The nanobody in this study covered a mostly helical surface on a LexA repressor DNA-binding domain-containing protein from Comamonadaceae, reaching from there to a nearby strand and the target's tail. All structures and binding changes here are a computational model's predictions, not observations.

Target: MKTITPRQLEVLTFMQAFFKDNDQTPPMALIAKHFGFRSPNAAQYHIDWLLRHGYLERNSLGNLKFSRDKTPQP

Starting nanobody: QVQLVESGGGSAQPGGSLRLSCAVSGSSGFIYAMGWFRQAPGKQRELVARIKTIGGRTNYADSVKGRFTISRDNGWNTVYLQSNSLKPEDSAVYYCNVEIMYAGSFESYNYWGQGTQVTVSS

Predicted starting complex, target first:
């Protein structure tokens, strides 16, 4: 298993901060805007990595959720 | 280590202005909010102004609304307090505060500067 990178940790933590105030994960466009990514597709790359490595999951509706069984380690 | 360094305090006459600055360094987490608190002798520390990173929403104490303005640089490394129309009751030690979130927790952690004295003559 690859160790989470500093950039992916930043993305995950931003999503946590957004969730704290909004009770939902941020849309890809907002993630891209925050980090200065060229498009929402660049943000999706990081989300796909977090999903593959178990930091994020999808619920039964296909929406993103944080994994309860995995604590990010730097 | 997270370090907060305030500057810009000092003495002013009533009706005067001061601009406080706080430089933040050494953060390894996500800065959730930045703000200014103050404490006068014999009183509890109170919120003056706060700004959130996501959305940029600001909050002010009623006693400073319309007179004080919180702002920050584009990189969220420095937070400012423009303090206009100063009154003797604004005299206090002003503390910079940052709230930082770390991965794996939805709680934020508070970090405080050492404080800078603002004195408005009566």
């Amino acid at each position: 298993m690859k160790t989470i990178t500093p950039r992916q940790l930043e993305v995950l933590t931003f999503m946590q901060a957004f969730f704290k105030d909004n009770d939902q994960t941020p849309p890809m466009a907002l993630i891209a805007k925050h980090f200065g990514f060229r498009s929402p597709n660049a943000a999706q790359y990081h989300i796909d990595w977090l999903l593959r490595h178990g930091y994020l999951e999808r619920n039964s509706l296909g929406n993103l959720k944080f994994s309860r069984d995995k604590t990010p380690q730097p | 280590q997270v370090q907060l360094v305030e500057s810009g305090g000092g003495s002013a006459q009533p009706g005067g202005s001061l601009r406080l600055s706080c430089a933040v360094s050494g953060s390894s987490g996500f800065i959730y909010a930045m703000g200014w608190f103050r404490q006068a002798p014999g009183k509890q520390r109170e919120l003056v102004a706060r700004i959130k990173t996501i959305g940029g929403r600001t909050n002010y104490a009623d006693s400073v609304k319309g007179r004080f303005t919180i702002s920050r640089d584009n990189g969220w490394n420095t937070v400012y307090l423009q303090s206009n129309s100063l009154k003797p009751e604004d005299s206090a030690v002003y503390y910079c505060n940052v709230e930082i979130m770390y991965a794996g927790s939805f709680e934020s952690y508070n970090y405080w500067g050492q404080g800078t004295q603002v004195t408005v003559s009566s």

Residues are numbered sequentially along each chain, not by an antibody scheme. At the start, the binder's CDR1 and CDR2 loops lay over the target helix around Phe14, Ala17 and Asp21, while CDR3 ran past target Gln16 toward Phe66 and Pro72.

## Mutant 1: Y32W, Y102D

The Y32W, Y102D mutant was predicted to bind far less strongly than the starting design. Binder Tyr32 had hydrogen-bonded to target Asp21, and Tyr102 had bonded through its backbone to target Gln16. The mutant could not be placed reliably, leaving the cause unclear.

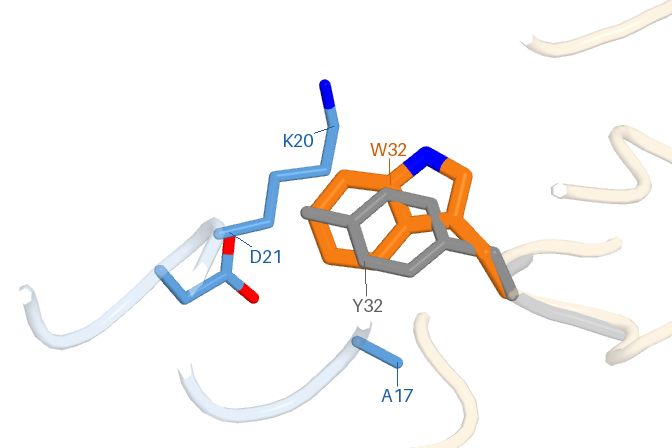
Y32W overlaid on the earlier pose near target Ala17, Lys20 and Asp21, with the old side chain gray, the new one orange and target residues blue. In every panel, a dashed line is a polar contact in that particular model; a bond that most other predictions lack is treated as absent in the text.

## Mutant 2: A103H, F106Y

A103H with F106Y probably left the binder holding on less tightly. Binder Ala103 had rested against target Leu9 and Pro72, and Phe106 against Gln16, Phe19 and Phe66. Added polar groups may have suited these largely greasy spots poorly, but no dependable pose emerged.

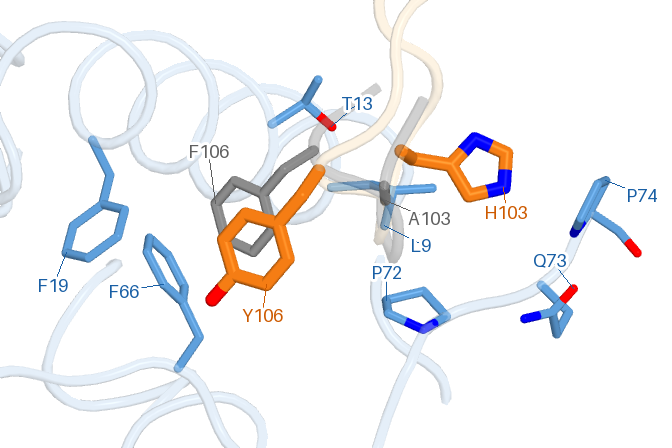
A103H and F106Y near target Leu9, Phe19, Phe66 and Pro72.

## Mutant 3: M101L, Y102D

Affinity with M101L and Y102D was estimated to be far below that of the running best. Binder Met101 had lain across target Gln16, Ala17 and Lys20; the mutant's position was uncertain. Sharing Y102D with mutant 1 made that aspartate a suspect, though it was never tried alone.

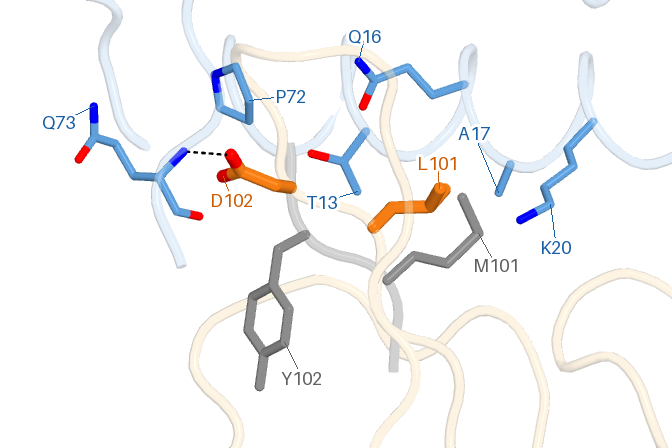
M101L and Y102D near target Thr13, Gln16, Ala17 and Lys20.

## Mutant 4: G104L, F106W, S108L

The G104L, F106W, S108L mutant was predicted to bind more strongly and became the running best. Binder Leu104 kept its backbone bond to target Gln16 and reached Tyr55, while Leu108 met target Lys20, where serine had made no lasting contact.

Binder Trp106 still lay against target Gln16, Phe19 and Phe66, but added Gln73, Pro74 and hydrogen bonds to the backbone of Thr71 and Pro72. Unlike phenylalanine, tryptophan has a ring NH to donate. Together, these gains apparently outweighed lost contacts, including the binder Tyr102 bond to target Gln16.

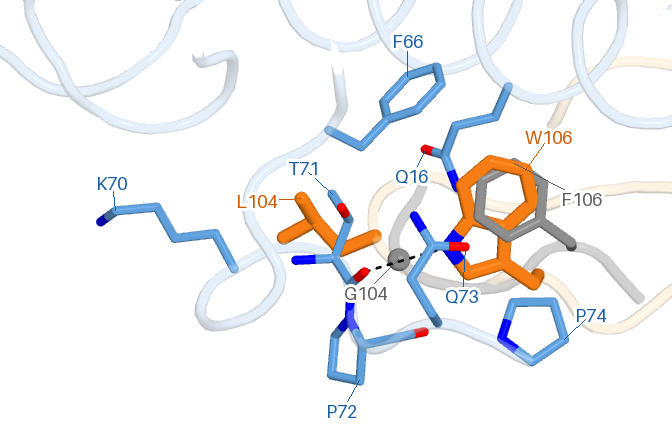
F106W and G104L near target Gln16, Phe66, Thr71 and Pro72.

## Mutant 5: K52W, I54M, S105N

K52W, I54M and S105N probably loosened binding greatly. Binder Lys52 had formed a salt bridge with target Asp21, and Ile54 had covered target Phe14, Ala17 and Phe18. A bulky tryptophan may have crowded this edge, but without a trustworthy pose that remained a guess.

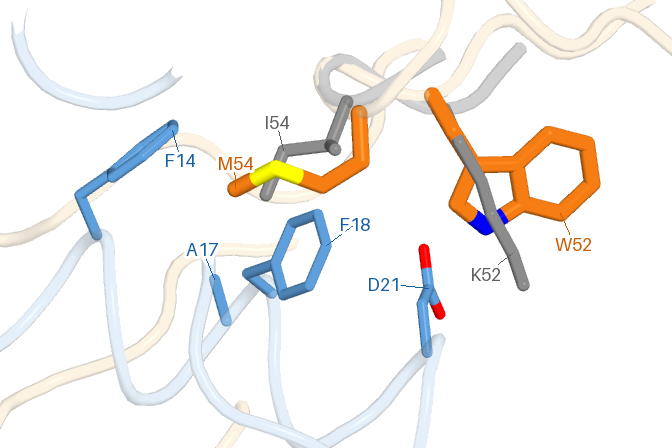
I54M and K52W near target Phe14, Ala17, Phe18 and Asp21.

## Mutant 6: L104I, L108Q

Estimated affinity with L104I and L108Q fell below that of the running best. Binder Ile104 kept target Tyr55 and added Leu9, but Gln108 only grazed target Lys20, which binder Met101 also let go. Thinner cover over that lysine's hydrocarbon stem may have been the cost.

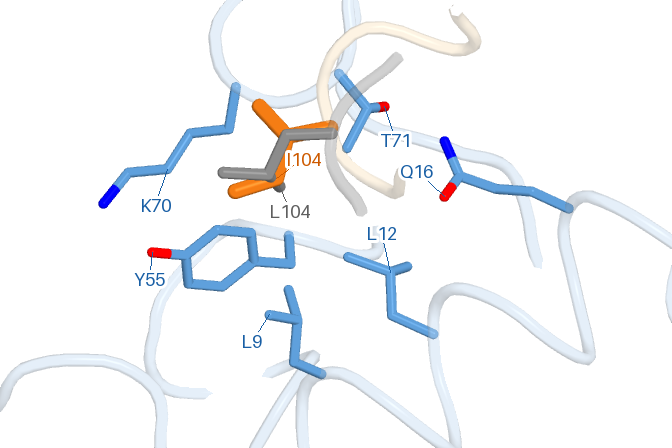
L104I near target Leu9, Gln16 and Tyr55.

## Mutant 7: M101T, S105T

The M101T, S105T mutant bound less strongly in the model. Binder Thr105 preserved the backbone bond to target Gln16. Methionine at 101 had spanned target Thr13, Gln16, Ala17 and Lys20, whereas threonine merely brushed Thr13 and Ala17, suggesting it was too short.

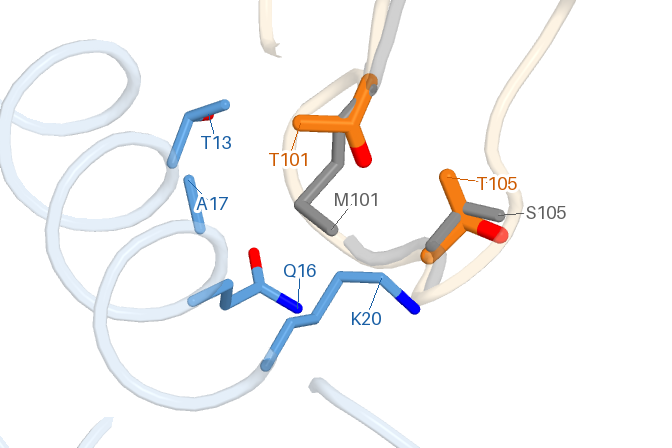
M101T and S105T near target Thr13, Gln16, Ala17 and Lys20.

## Mutant 8: Y32W, S105L

Y32W with S105L probably weakened binding. Binder Leu105 kept the backbone bond to target Gln16. Trp32 covered the same target residues as tyrosine but lost the hydrogen bond to Asp21, hinting that the hydroxyl mattered. Binder Met101 also slipped off target Thr13.

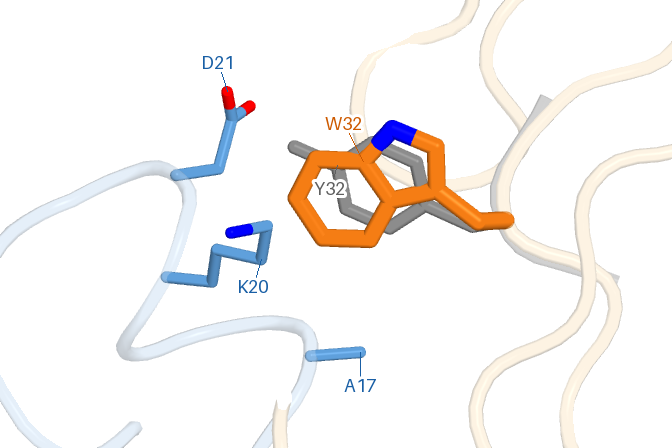
Y32W near target Ala17, Lys20 and Asp21.

## Mutant 9: I54F, Y102P

With I54F and Y102P, affinity was estimated to be higher, and both mutations joined the running best. Binder Phe54 met the same target Phe14, Ala17 and Phe18, perhaps fitting this aromatic patch better. Pro102, like tyrosine, hardly touched target Thr13, though proline can stiffen a loop. Binder Glu107 gained target Pro74, while Leu104 lost its bond to target Gln16. Neither mutation could be credited alone.

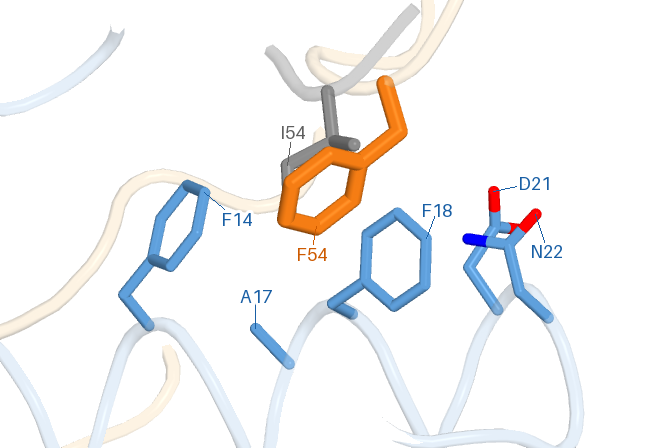
I54F near target Phe14, Ala17 and Phe18.

## Mutant 10: Y32F, K52D, F54I

The Y32F, K52D, F54I mutant was predicted to bind far less strongly, and its placement was unresolved. It removed the hydroxyl bonded to target Asp21, put a negative charge beside that acid and gave up the ring at binder position 54. Charge repulsion plausibly contributed.

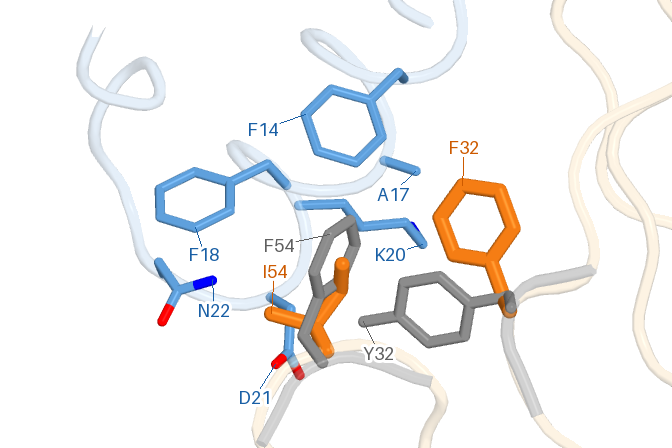
F54I and Y32F overlaid on the earlier pose near target Phe14, Phe18 and Asp21.

## Mutant 11: F30Y, S105N, E107K

F30Y, S105N and E107K probably left binding less tight. Binder Tyr30 kept target Phe14 and Ala17 and added His34. However, Asn105 lost the backbone bond to target Gln16, and Lys107 scarcely reached target Pro74, so the loss may have come from CDR3.

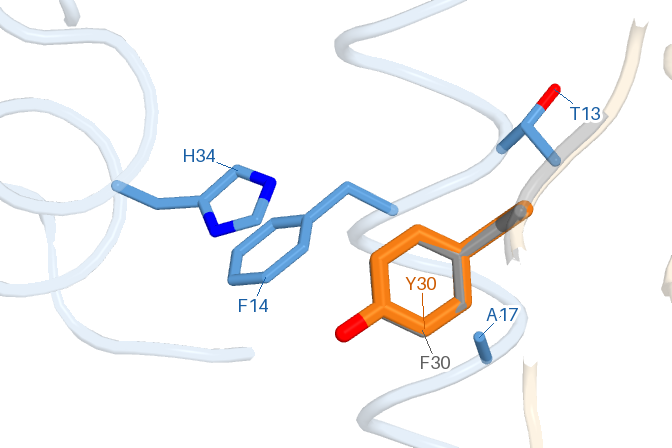
F30Y near target Phe14, Ala17 and His34.

## Mutant 12: F54I, R57H

The F54I, R57H mutant's estimated affinity was lower than that of the running best. Binder Ile54 touched the same target residues as phenylalanine. Arg57 had by now formed a salt bridge with target Asp21, which the shorter, mostly neutral histidine did not keep. Either change could have hurt.

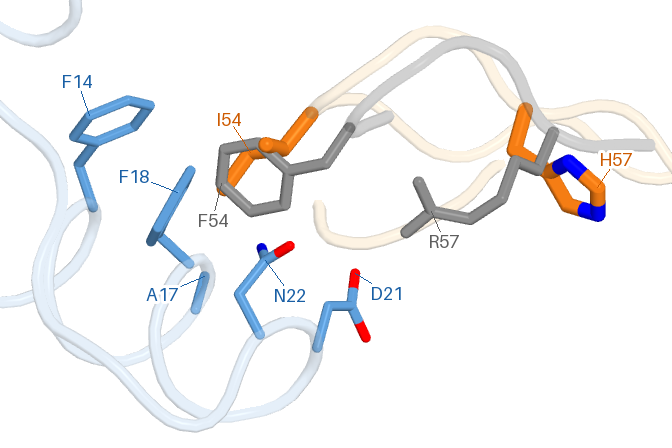
F54I and R57H near target Phe14, Phe18 and Asp21.

## Mutant 13: Y32P, F54R, L104E

The Y32P, F54R, L104E mutant was computed to bind far more weakly, with no convincing pose. Proline removed the ring and hydroxyl facing target Asp21. The other mutations put charges where the binder had met target Phe14 and Phe18, and Leu9 and Tyr55, surfaces where burying charge is likely costly.

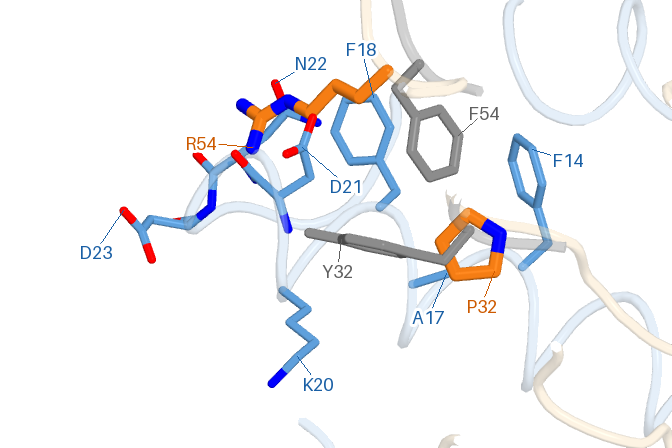
F54R and Y32P overlaid on the earlier pose near target Phe14, Phe18 and Asp21.

## Mutant 14: R57Q, L108Q

R57Q with L108Q probably loosened the binder's grip. Neutral Gln57 lost the salt bridge to target Asp21, and binder Tyr32 shifted its hydrogen bond from there to the target's Ala17 backbone. As in mutant 6, binder Gln108 and Met101 left target Lys20 less covered.

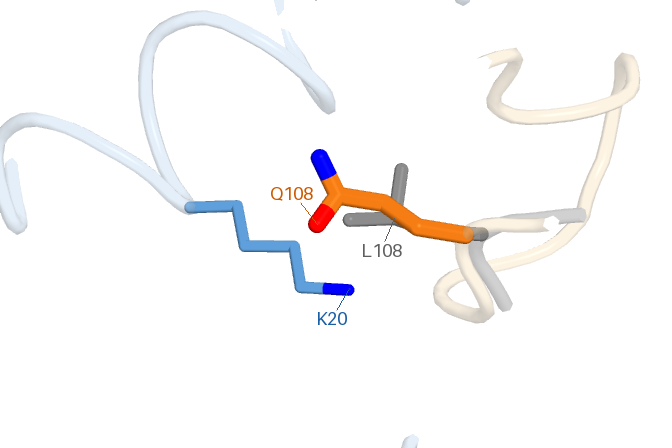
L108Q beside target Lys20.

## Mutant 15: F54D, W106I

Affinity with F54D and W106I was estimated to be far lower. No pose was reliable, but aspartate seemed ill suited to the target's Phe14 and Phe18 patch. Isoleucine could offer neither tryptophan's broad face to target Phe19 and Phe66 nor its hydrogen bond to Thr71.

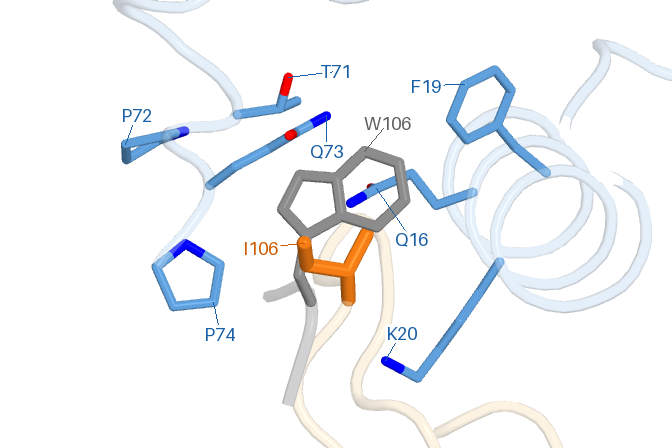
W106I overlaid on the earlier pose near target Gln16, Phe19 and Thr71.

## Mutant 16: F54R, L104N

The F54R, L104N mutant was predicted to bind much less strongly and could not be docked with confidence. Binder Tyr32 was intact this time, so mutating the hydrophobic residues facing target Phe14, Phe18, Leu9 and Tyr55 to polar ones was apparently enough.

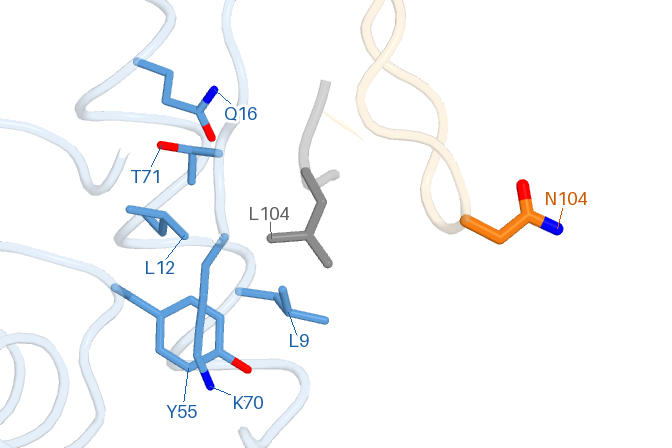
L104N overlaid on the earlier pose near target Leu9, Gln16 and Tyr55.

## Mutant 17: K52A, A103S, E107D

K52A, A103S and E107D probably left binding about as tight, and the running best stayed. Binder Ala52 gave up the salt bridge to target Asp21, Asp107 lost target Pro74, and Ser103 skimmed target Leu9 and Thr13 as alanine had. Binder Arg57 may have made Lys52 dispensable.

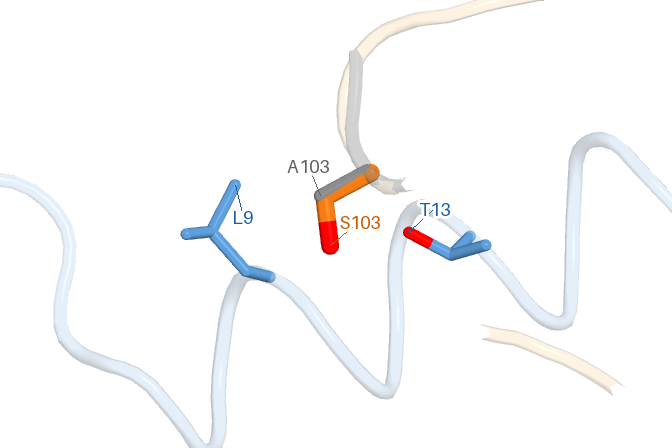
A103S near target Leu9 and Thr13.

## Mutant 18: F54H, P102S, W106H

Estimated affinity with F54H, P102S and W106H was far lower, and the pose was uncertain. Small, polar histidines may have been poor substitutes for the binder rings facing target Phe14, Phe18, Phe19 and Phe66. Serine also removed any stiffening from binder Pro102.

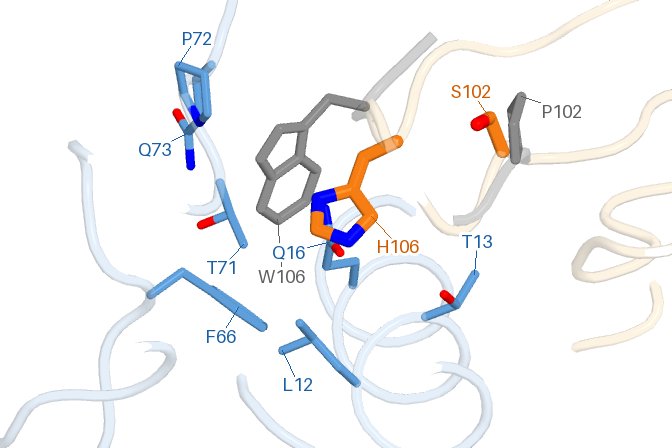
W106H and P102S overlaid on the earlier pose near target Thr13, Gln16, Phe66 and Thr71.

## What the predictions favor

The best design overall was mutant 9, carrying I54F, Y102P, G104L, F106W and S108L. It was predicted to bind far more strongly than the start, with moderate confidence in its interface.

Final nanobody: QVQLVESGGGSAQPGGSLRLSCAVSGSSGFIYAMGWFRQAPGKQRELVARIKTFGGRTNYADSVKGRFTISRDNGWNTVYLQSNSLKPEDSAVYYCNVEIMPALSWELYNYWGQGTQVTVSS

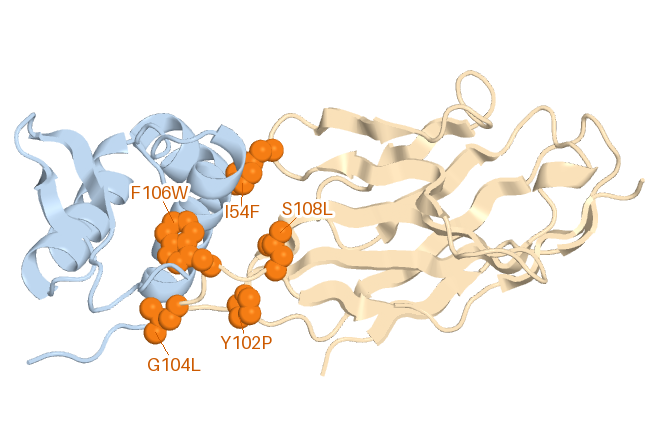
The final complex, with the target pale blue, the binder pale orange and side chains that differ from the start as orange spheres.

Most evidence came from combined mutations, so single-position preferences remain inferences. The predictions favored large hydrophobic binder residues: Phe54 on target Phe14 and Phe18, Leu104 on target Leu9 and Tyr55, and Trp106 against target Phe19 and Phe66, with a hydrogen bond to the Thr71 backbone. They also favored a long Met101 along the target helix and Leu108 over target Lys20.

Among polar contacts, they favored binder Tyr32 and Arg57 facing target Asp21, and a backbone bond from binder position 105 to target Gln16. Binder Lys52 could apparently shrink to alanine. The binder changes to avoid were charged or polar residues at 54 and 104, smaller or more polar ones at 101, 106 and 108, tryptophan at 52, and aspartate at 52 or 102.